Researcher: The target is the S-adenosylmethionine decarboxylase proenzyme from Atribacterota: MKKVFEAGTHLVLDGFTSDTSLLQDLDRVRAFLDEYPDRMHMTKIMPPYVFRYQGDTSQESGLSGIVIIAESHISIHTFPAKGYLSVDVFSCKPFDAEEATQYLIEYFHLSDFQRQILDRGVEYPKELGESISMVYEDRLENLERMAST

The starting design is an 88-residue minibinder: SKKEEILELIEEAKEILKEEPSEEEFEKLKEMFEKLFAAVDEFADEGDKDEAHSLYFNALLAFANAGSPYYSNPSILKALSALEEFLQ

The predicted pose of the binder on its target:
């Protein structure tokens, strides 16, 4: 039986750029999180939070950021040594995923990307919905495996 | 102390999160997370910057999901407890 569904959209994007300086620029990433919700007609409820993190190796170091919006949030993680970033846009309201993607391509000069667009609450098993942080951990584990190889 | 301030904020947030927060309690939680950020940022400059920020980020991420179908008070409480344990 199909579960009762709440409307919503989750954009998952893994992107690659040769302009790795953009992935290290904390002020620019903060500005991205400050501007991006307005482009999608979303209302911020707290200022963006961005910080530098140092992993065990330079391949695991970069920036992490989040901005909370009225019905959800947007997060970004950068890995400059890999020329890689990940972005998650969670919204309980529909948004233009193509516009959201195009903005990311232009802002970070993405040369390649993989994207998934998911309907929240219809296609997710309960465990997946409870594990947004687990999805985050899974991405970190994959990057750790790639760095070790 | 800054550490004591952080621990008090965490305990107050955890008390609110024992049940689904009211709209007023949710506004309180937002203010508490802003204060918590400032306190963690100040503490992290003294030593374990990366770990403190990472633990705070995980708590903030769990809190950001509070109003979605993926809401999980246990996840928020778990993340806050990890930060609390790091600080003692």
């Amino acid at each position: 039986m199909k579960k009762v569904f709440e409307a919503g959209t989750h954009l998952v994007l893994d992107g690659f750029t040769s302009d790795t300086s953009l992935l290290q620029d904390l002020d620019r990433v903060r500005a991205f999180l400050d501007e991006y919700p307005d482009r999608m007609h979303m209302t911020k409820i707290m200022p963006p939070y961005v910080f530098r993190y140092q992993g065990d190796t330079s391949q695991e170091s970069g920036l992490s950021g989040i901005v909370i919006i009225a019905e959800s949030h947007i997060s970004i993680h950068t890995f400059p040594a890999k020329g890689y970033l990940s972005v998650d846009v969670f919204s309980c309201k529909p948004f233009d995923a193509e516009e959201a993607t195009q903005y990311l391509i232009e802002y970070f000069h993405l040369s390649d990307f993989q994207r998934q667009i998911l309907d929240r609450g219809v296609e997710y098993p309960k465990e997946l919905g409870e594990s947004i942080s687990m999805v985050y951990e899974d991405r970190l584990e994959n990057l750790e495996r790639m760095a070790s190889t | 102390s800054k550490k004591e301030e952080i621990l008090e904020l965490i305990e107050e947030a955890k008390e609110i999160l024992k049940e689904e927060p009211s709209e007023e309690e949710f506004e309180k939680l937002k203010e508490m997370f802003e204060k918590l950020f400032a306190a963690v940022d100040e503490f992290a400059d003294e030593g374990d910057k990366d770990e403190a920020h990472s633990l705070y980020f995980n708590a903030l991420l769990a809190f950001a999901n509070a109003g979605s179908p993926y809401y999980s008070n246990p996840s928020i409480l778990k993340a806050l407890s990890a930060l609390e344990e790091f600080l003692q």

How does it sit?

Modeller: All structures and binding changes here are computed, not measured. The binder's third helix crosses the target's strands, with binder Phe57, Leu60, Leu61 and Ala64 covering a largely hydrophobic patch around target Tyr49, Phe51, Ile66 and Ile68. Binder His53 hydrogen-bonds to target Tyr49, and binder Asp50 to the backbone of target Gln54. The second helix adds Lys30 and Phe37 alongside. This is our initial reference.

Researcher: Is the Leu60Tyr variant a stronger binder than the reference?

Modeller: No, it is predicted to be far weaker. Binder Leu60 nestles among target Met46, Tyr49, Ile66 and Ile68. The variant cannot be placed reliably, but a large ring with a hydroxyl probably fits that greasy hollow poorly.

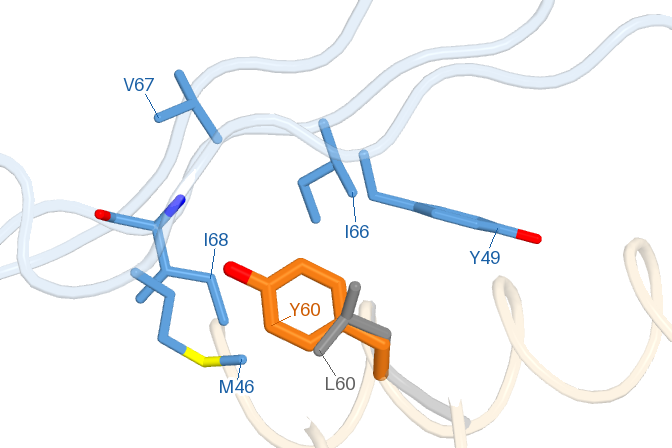
Leu60Tyr overlaid on the reference pose near target Met46, Tyr49, Ile66 and Ile68, with the old side chain gray, the new orange and target residues blue. The close-ups each come from a single predicted structure, whose polar contacts are dashed; the text goes by what most predictions agree on, which may be fewer bonds.

Researcher: Is Phe37Leu/Tyr56His/Leu61Tyr a weaker or stronger partner for the target?

Modeller: Weaker, the prediction suggests. Binder Phe37 and Tyr56 both rest against target Tyr49, while binder Leu61 meets target Ile66 and His73. With no dependable structure, the three mutations cannot be told apart.

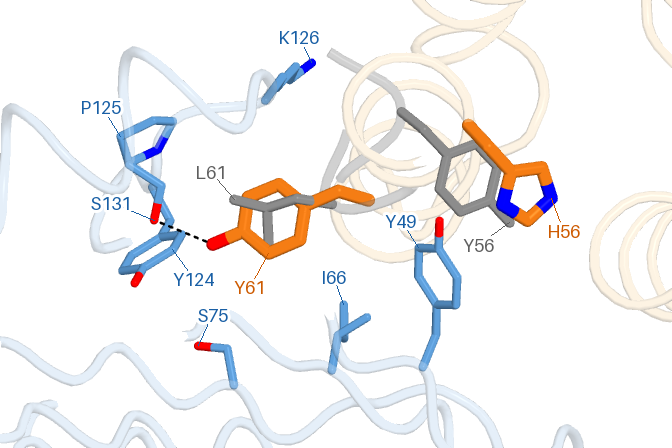
Leu61Tyr and Tyr56His near target Tyr49, Ile66 and Pro125.

Researcher: Does Ser68Gly weaken the interaction?

Modeller: No, predicted binding is essentially unaffected, so the reference stays. This binder loop serine has no lasting contact, and glycine only grazes target Glu71 and Cys92, though the binder shifts and its Phe26 reaches target Ile45.

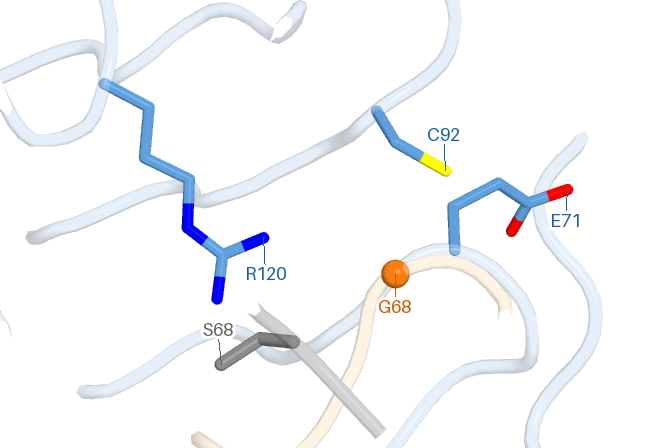
Ser68Gly near target Glu71, Cys92 and Arg120.

Researcher: Will the target be bound less tightly after Asp50Ser/Leu60Phe?

Modeller: Yes, less tightly in the model, which finds no convincing placement. Serine might fall short of the target Gln54 backbone that aspartate reaches, or phenylalanine might crowd leucine's hollow.

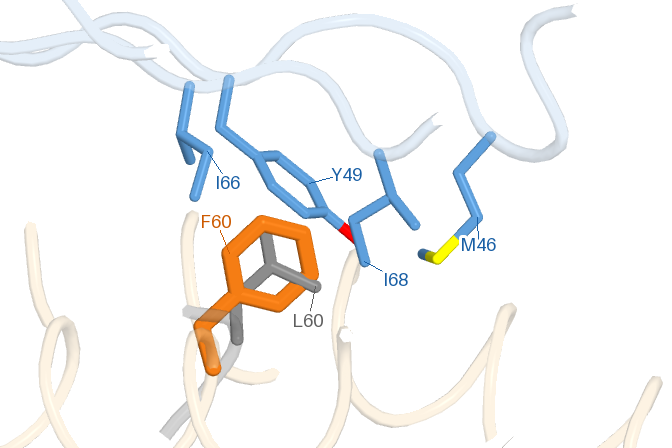
Leu60Phe among target Met46, Tyr49, Ile66 and Ile68.

Researcher: Does His53Phe/Pro69Lys/Ser75His bind more strongly than the reference?

Modeller: No, it is computed to be weaker, and its position is uncertain. Phenylalanine cannot make binder His53's hydrogen bond to target Tyr49. That is a plausible but unisolated cause, since binder Pro69 and Ser75 hardly engage the target.

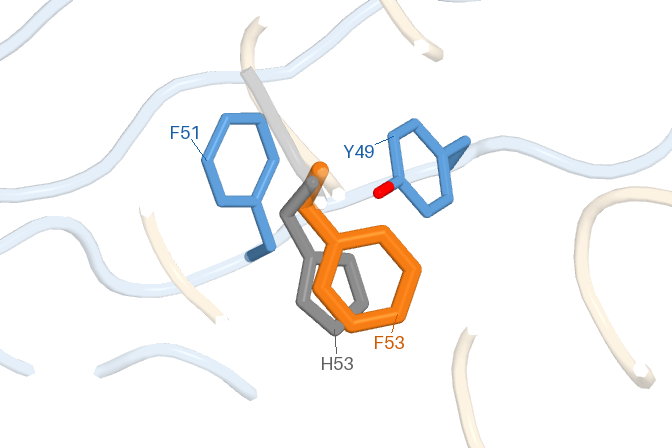
His53Phe overlaid on the reference pose beside target Tyr49 and Phe51.

Researcher: Is Tyr56Ser/Phe57Asp a weaker or stronger partner?

Modeller: Much weaker, by prediction, with no trustworthy arrangement. Binder Tyr56 leans on target Tyr49, and binder Phe57 spans target Tyr49, Phe51, Gly65, Ile66 and His77. Removing both rings and bringing a charge to that surface is probably costly.

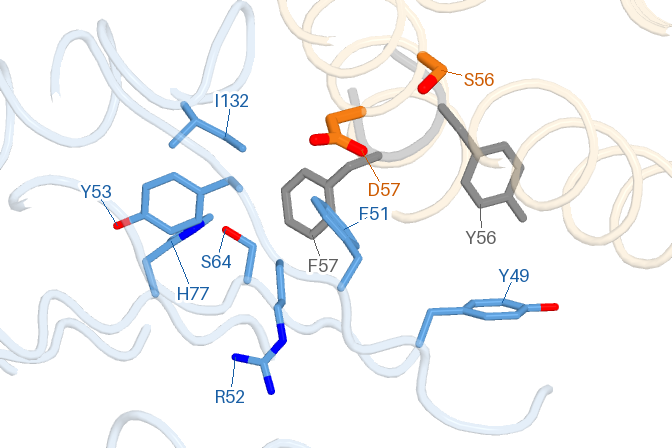
Phe57Asp and Tyr56Ser near target Tyr49, Phe51 and His77.

Researcher: Does Leu60Met weaken the interaction?

Modeller: Yes, the modelled interaction weakens, and the docking becomes unclear. Methionine is hydrophobic too, so I infer that the hollow by target Ile66 and Ile68 prefers leucine's compact, branched shape.

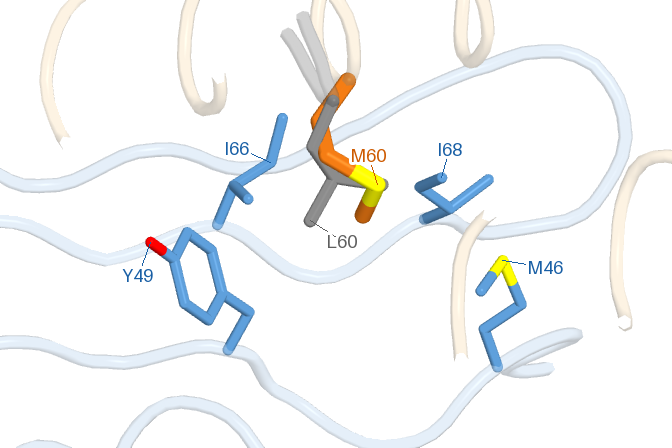
Leu60Met among target Met46, Tyr49, Ile66 and Ile68.

Researcher: Will the target be held less tightly after Tyr70Phe?

Modeller: No, more tightly, as predicted, and this becomes the reference. The binder's loop tyrosine brushes target Glu130, whereas phenylalanine makes no regular contact. The binder shifts and its Asp50 gains a hydrogen bond to the target Gly55 backbone, so any benefit looks indirect.

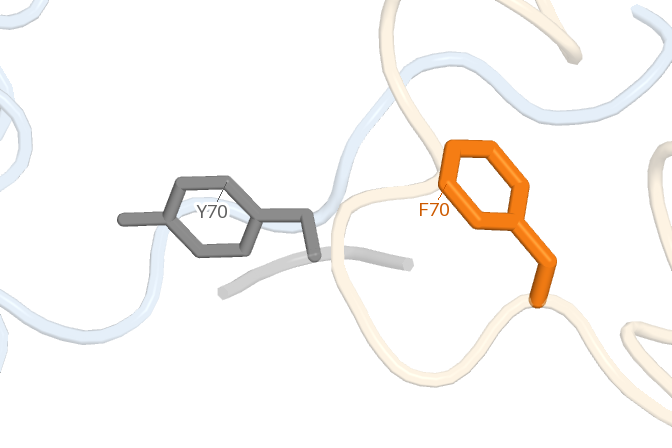
Tyr70Phe, with the old binder overlaid on the new pose and no target residue close enough to draw.

Researcher: Is Asn65Leu a stronger binder than this reference?

Modeller: No, the prediction is weaker. Binder Asn65 hydrogen-bonds to target His73, while leucine meets target Ile132 instead. The binder moves, losing the hydrogen bonds to target Gly55 and Tyr49 and its Phe57 contact with that tyrosine. Engaging target His73 may help hold the helix in place.

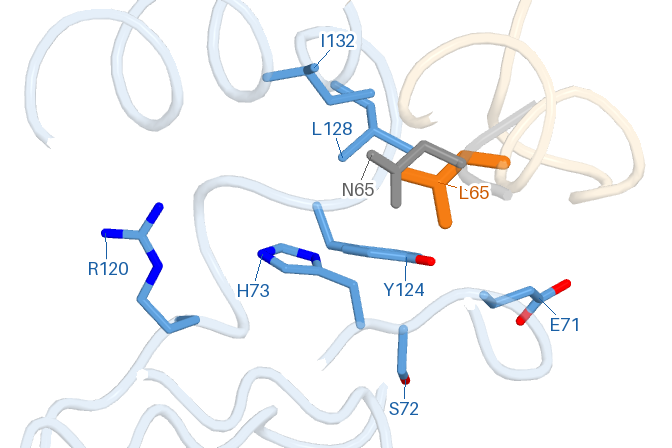
Asn65Leu near target His73 and Ile132.

Researcher: Does Lys30Arg/Leu60Phe make a weaker or stronger partner?

Modeller: Far weaker, the model indicates, without a credible structure. Binder Lys30 now lies against target Met46. Arginine may contribute, but every design replacing binder Leu60 so far has fared worse, which again suggests a poor fit for the ring.

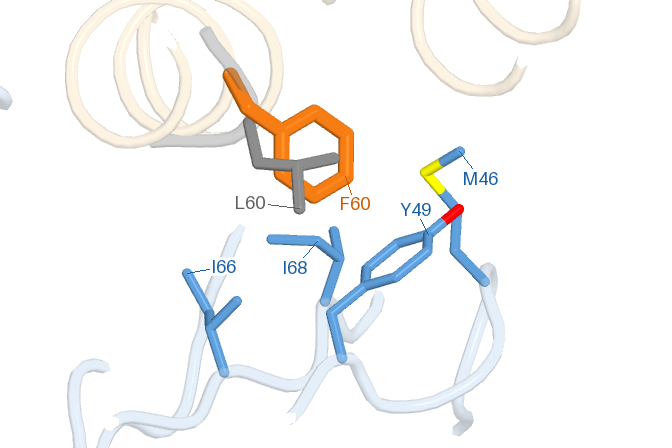
Leu60Phe beside target Met46, Tyr49, Ile66 and Ile68.

Researcher: Does Asn58Ser/Ala64Ile weaken the interaction?

Modeller: Yes, greatly, in a prediction that leaves the placement unresolved. Binder Asn58 only skims target Ser131 and Ile132, whereas binder Ala64 sits against target Ile68 and His73. Isoleucine may simply lack room there.

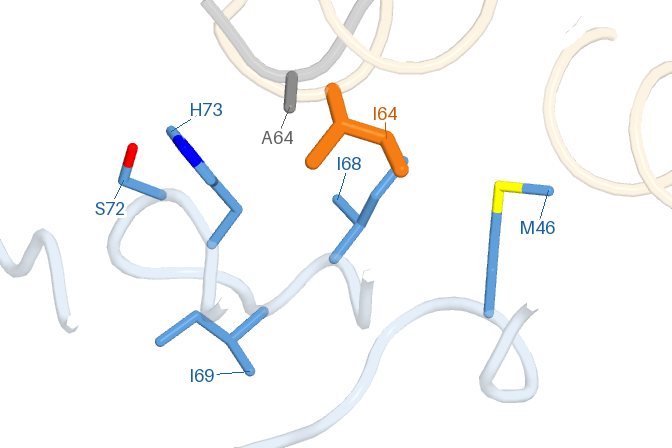
Ala64Ile overlaid on the reference pose near target Ile68 and His73.

Researcher: Will binding be looser after Glu34Gln/Ala64Leu?

Modeller: Yes, it is expected to be much looser, again with no settled arrangement. Binder Glu34 contacts target Pro47, and glutamine keeps its size. Both designs enlarging binder Ala64 point toward crowding, though neither isolates that mutation.

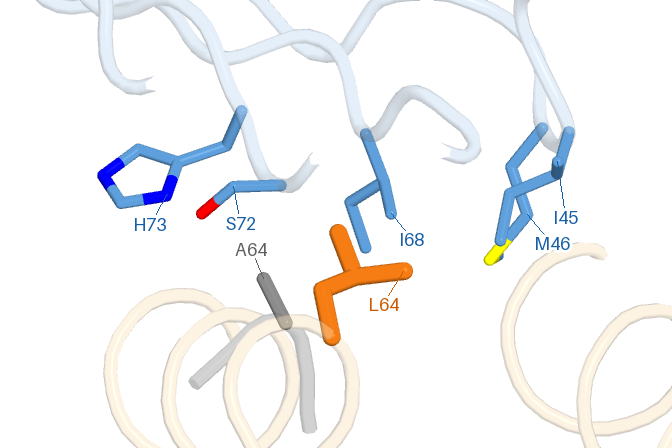
Ala64Leu overlaid on the reference pose near target Met46, Ile68 and His73.

Researcher: Is Tyr56Phe/Asn65Tyr stronger than the reference?

Modeller: Yes, stronger as modelled, and both mutations carry forward. Binder Phe56 keeps a ring against target Tyr49. As the binder shifts, its Tyr65 trades the hydrogen bond for contact with target His73, Pro125 and Leu128. That broader coverage may help, although the credit cannot be divided.

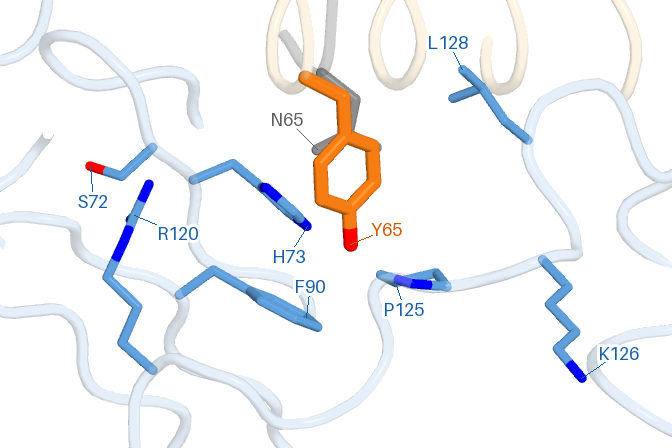
Asn65Tyr near target His73, Pro125 and Leu128.

Researcher: Is Phe37Met/Tyr65His a weaker or stronger partner?

Modeller: Stronger, the computation suggests, making it the reference. Binder Phe37 touches target Tyr49 and Val50; flexible methionine keeps the tyrosine and reaches target Met46 and Pro47 instead. Binder His65 stays against target His73, exchanging Pro125 and Leu128 for Phe90. In the altered pose, binder Glu34 replaces Lys30 against target Met46, and binder Asp50 loses target Tyr53 and Gly55. Either mutation could be responsible.

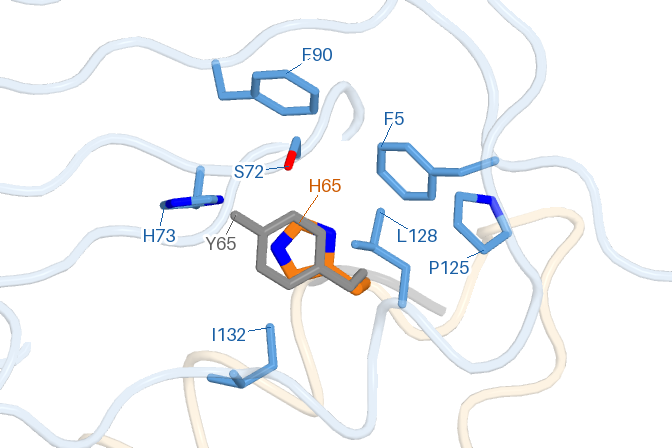
Tyr65His near target His73, Phe90, Pro125 and Leu128.

Researcher: Does Asp41Ser/Asp50Asn/Ser54Phe weaken the interaction?

Modeller: No, the predicted interaction tightens, and all three join the reference. Binder position 41 still just grazes target Tyr49. Binder Asn50 keeps target Gln54, adding a hydrogen bond to its backbone and contact with target Tyr53. Binder Ser54 touches target Val135, whereas phenylalanine meets target Phe51, Tyr53 and Ile132, plausibly burying more hydrophobic surface. The binder also resettles, bringing its Phe63 onto target Ile68. No single mutation can claim the gain.

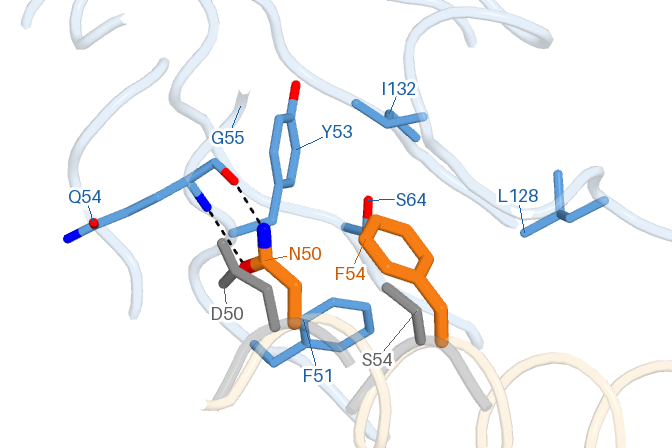
Ser54Phe and Asp50Asn near target Phe51, Tyr53, Gln54 and Ile132.

Researcher: Will the target be bound less tightly after Lys30His/Glu34Lys/Phe70Tyr?

Modeller: Yes, less tightly, according to the model. Binder His30 keeps lysine's contact with target Ile45, hydrogen-bonds to its backbone and adds target Met46. Binder Lys34 keeps target Met46 but loses Pro47, and binder Tyr70 finds target Gly121. With the shift, binder Ser68 reaches target Glu71, while binder Phe63 leaves target Ile68 and binder Ala64 leaves target His73. Restoring tyrosine reverses an earlier gain, which may matter.

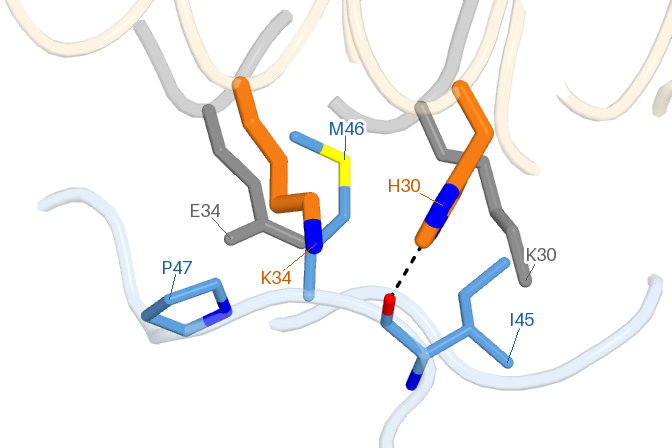
Lys30His and Glu34Lys beside target Ile45, Met46 and Pro47.

Researcher: Is Glu34Lys alone stronger than the reference?

Modeller: No, it is predicted to be equivalent, and glutamate stays. Both side chains lie against target Met46 and Pro47, so charge seems unimportant here. Binder Asn58 gains target Leu128, and the same binder Phe63 and Ala64 contacts disappear, so those losses probably don't explain the previous result alone.

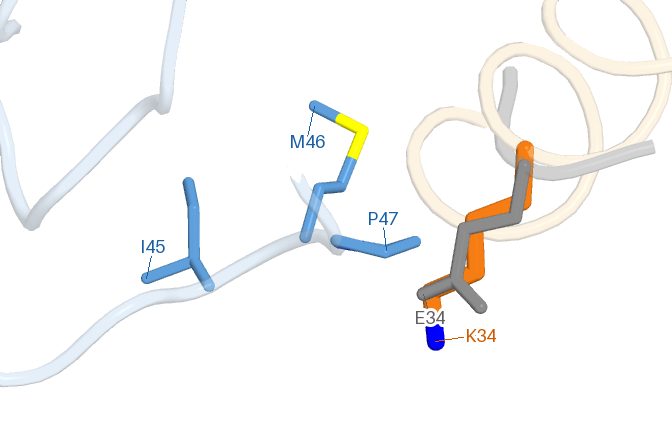
Glu34Lys beside target Ile45, Met46 and Pro47.

Researcher: Is Ala62Glu a weaker or stronger partner?

Modeller: Weaker, it appears from the prediction. Neither side chain keeps a target contact, yet the binder moves. Its Phe63 leaves target Ile68, and its His65 loses target Phe90 and a hydrogen bond to target His73. The contacts don't show why glutamate causes this.

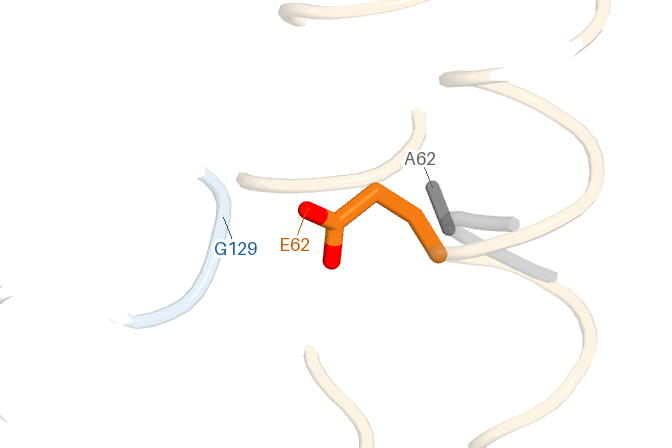
Ala62Glu near target Gly129.

Researcher: Which design is best overall?

Modeller: The one carrying Phe37Met/Asp41Ser/Asp50Asn/Ser54Phe/Tyr56Phe/Asn65His/Tyr70Phe. It is predicted to bind far better than the start, with a confidently modelled interface: SKKEEILELIEEAKEILKEEPSEEEFEKLKEMFEKLMAAVSEFADEGDKNEAHFLFFNALLAFAHAGSPFYSNPSILKALSALEEFLQ

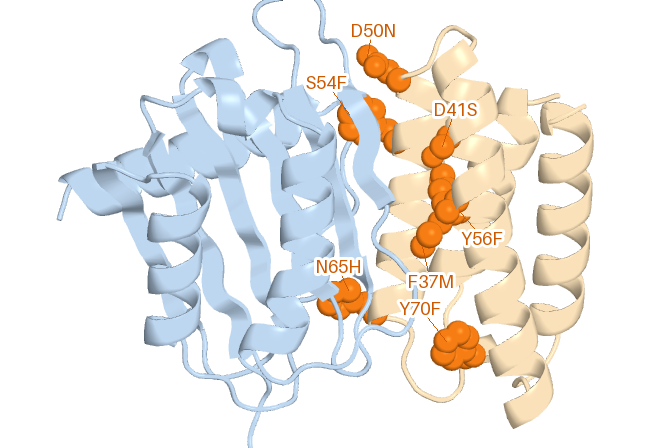
The whole final complex, with the target pale blue, the binder pale orange and side chains differing from the start as orange spheres.

Researcher: What does this target want from a binder?

Modeller: The predictions favor a closely fitted hydrophobic face on the third helix. That means leucine at binder position 60 against target Tyr49, Ile66 and Ile68, leucine at 61, a small alanine at 64, and aromatic rings at 54, 56 and 57 around target Tyr49, Phe51 and Tyr53.

Polar partners flank that face: binder Asn50 for the target Gln54 backbone, binder His53 for target Tyr49, and binder His65 for target His73. Binder Met37 covers target Met46 and Pro47, and phenylalanine is favored over tyrosine at binder position 70. Several of these preferences rest on combined mutations.

The predictions argue against replacing binder Leu60, enlarging Ala64, stripping the rings from 56 and 57, and putting leucine at 65 or glutamate at 62.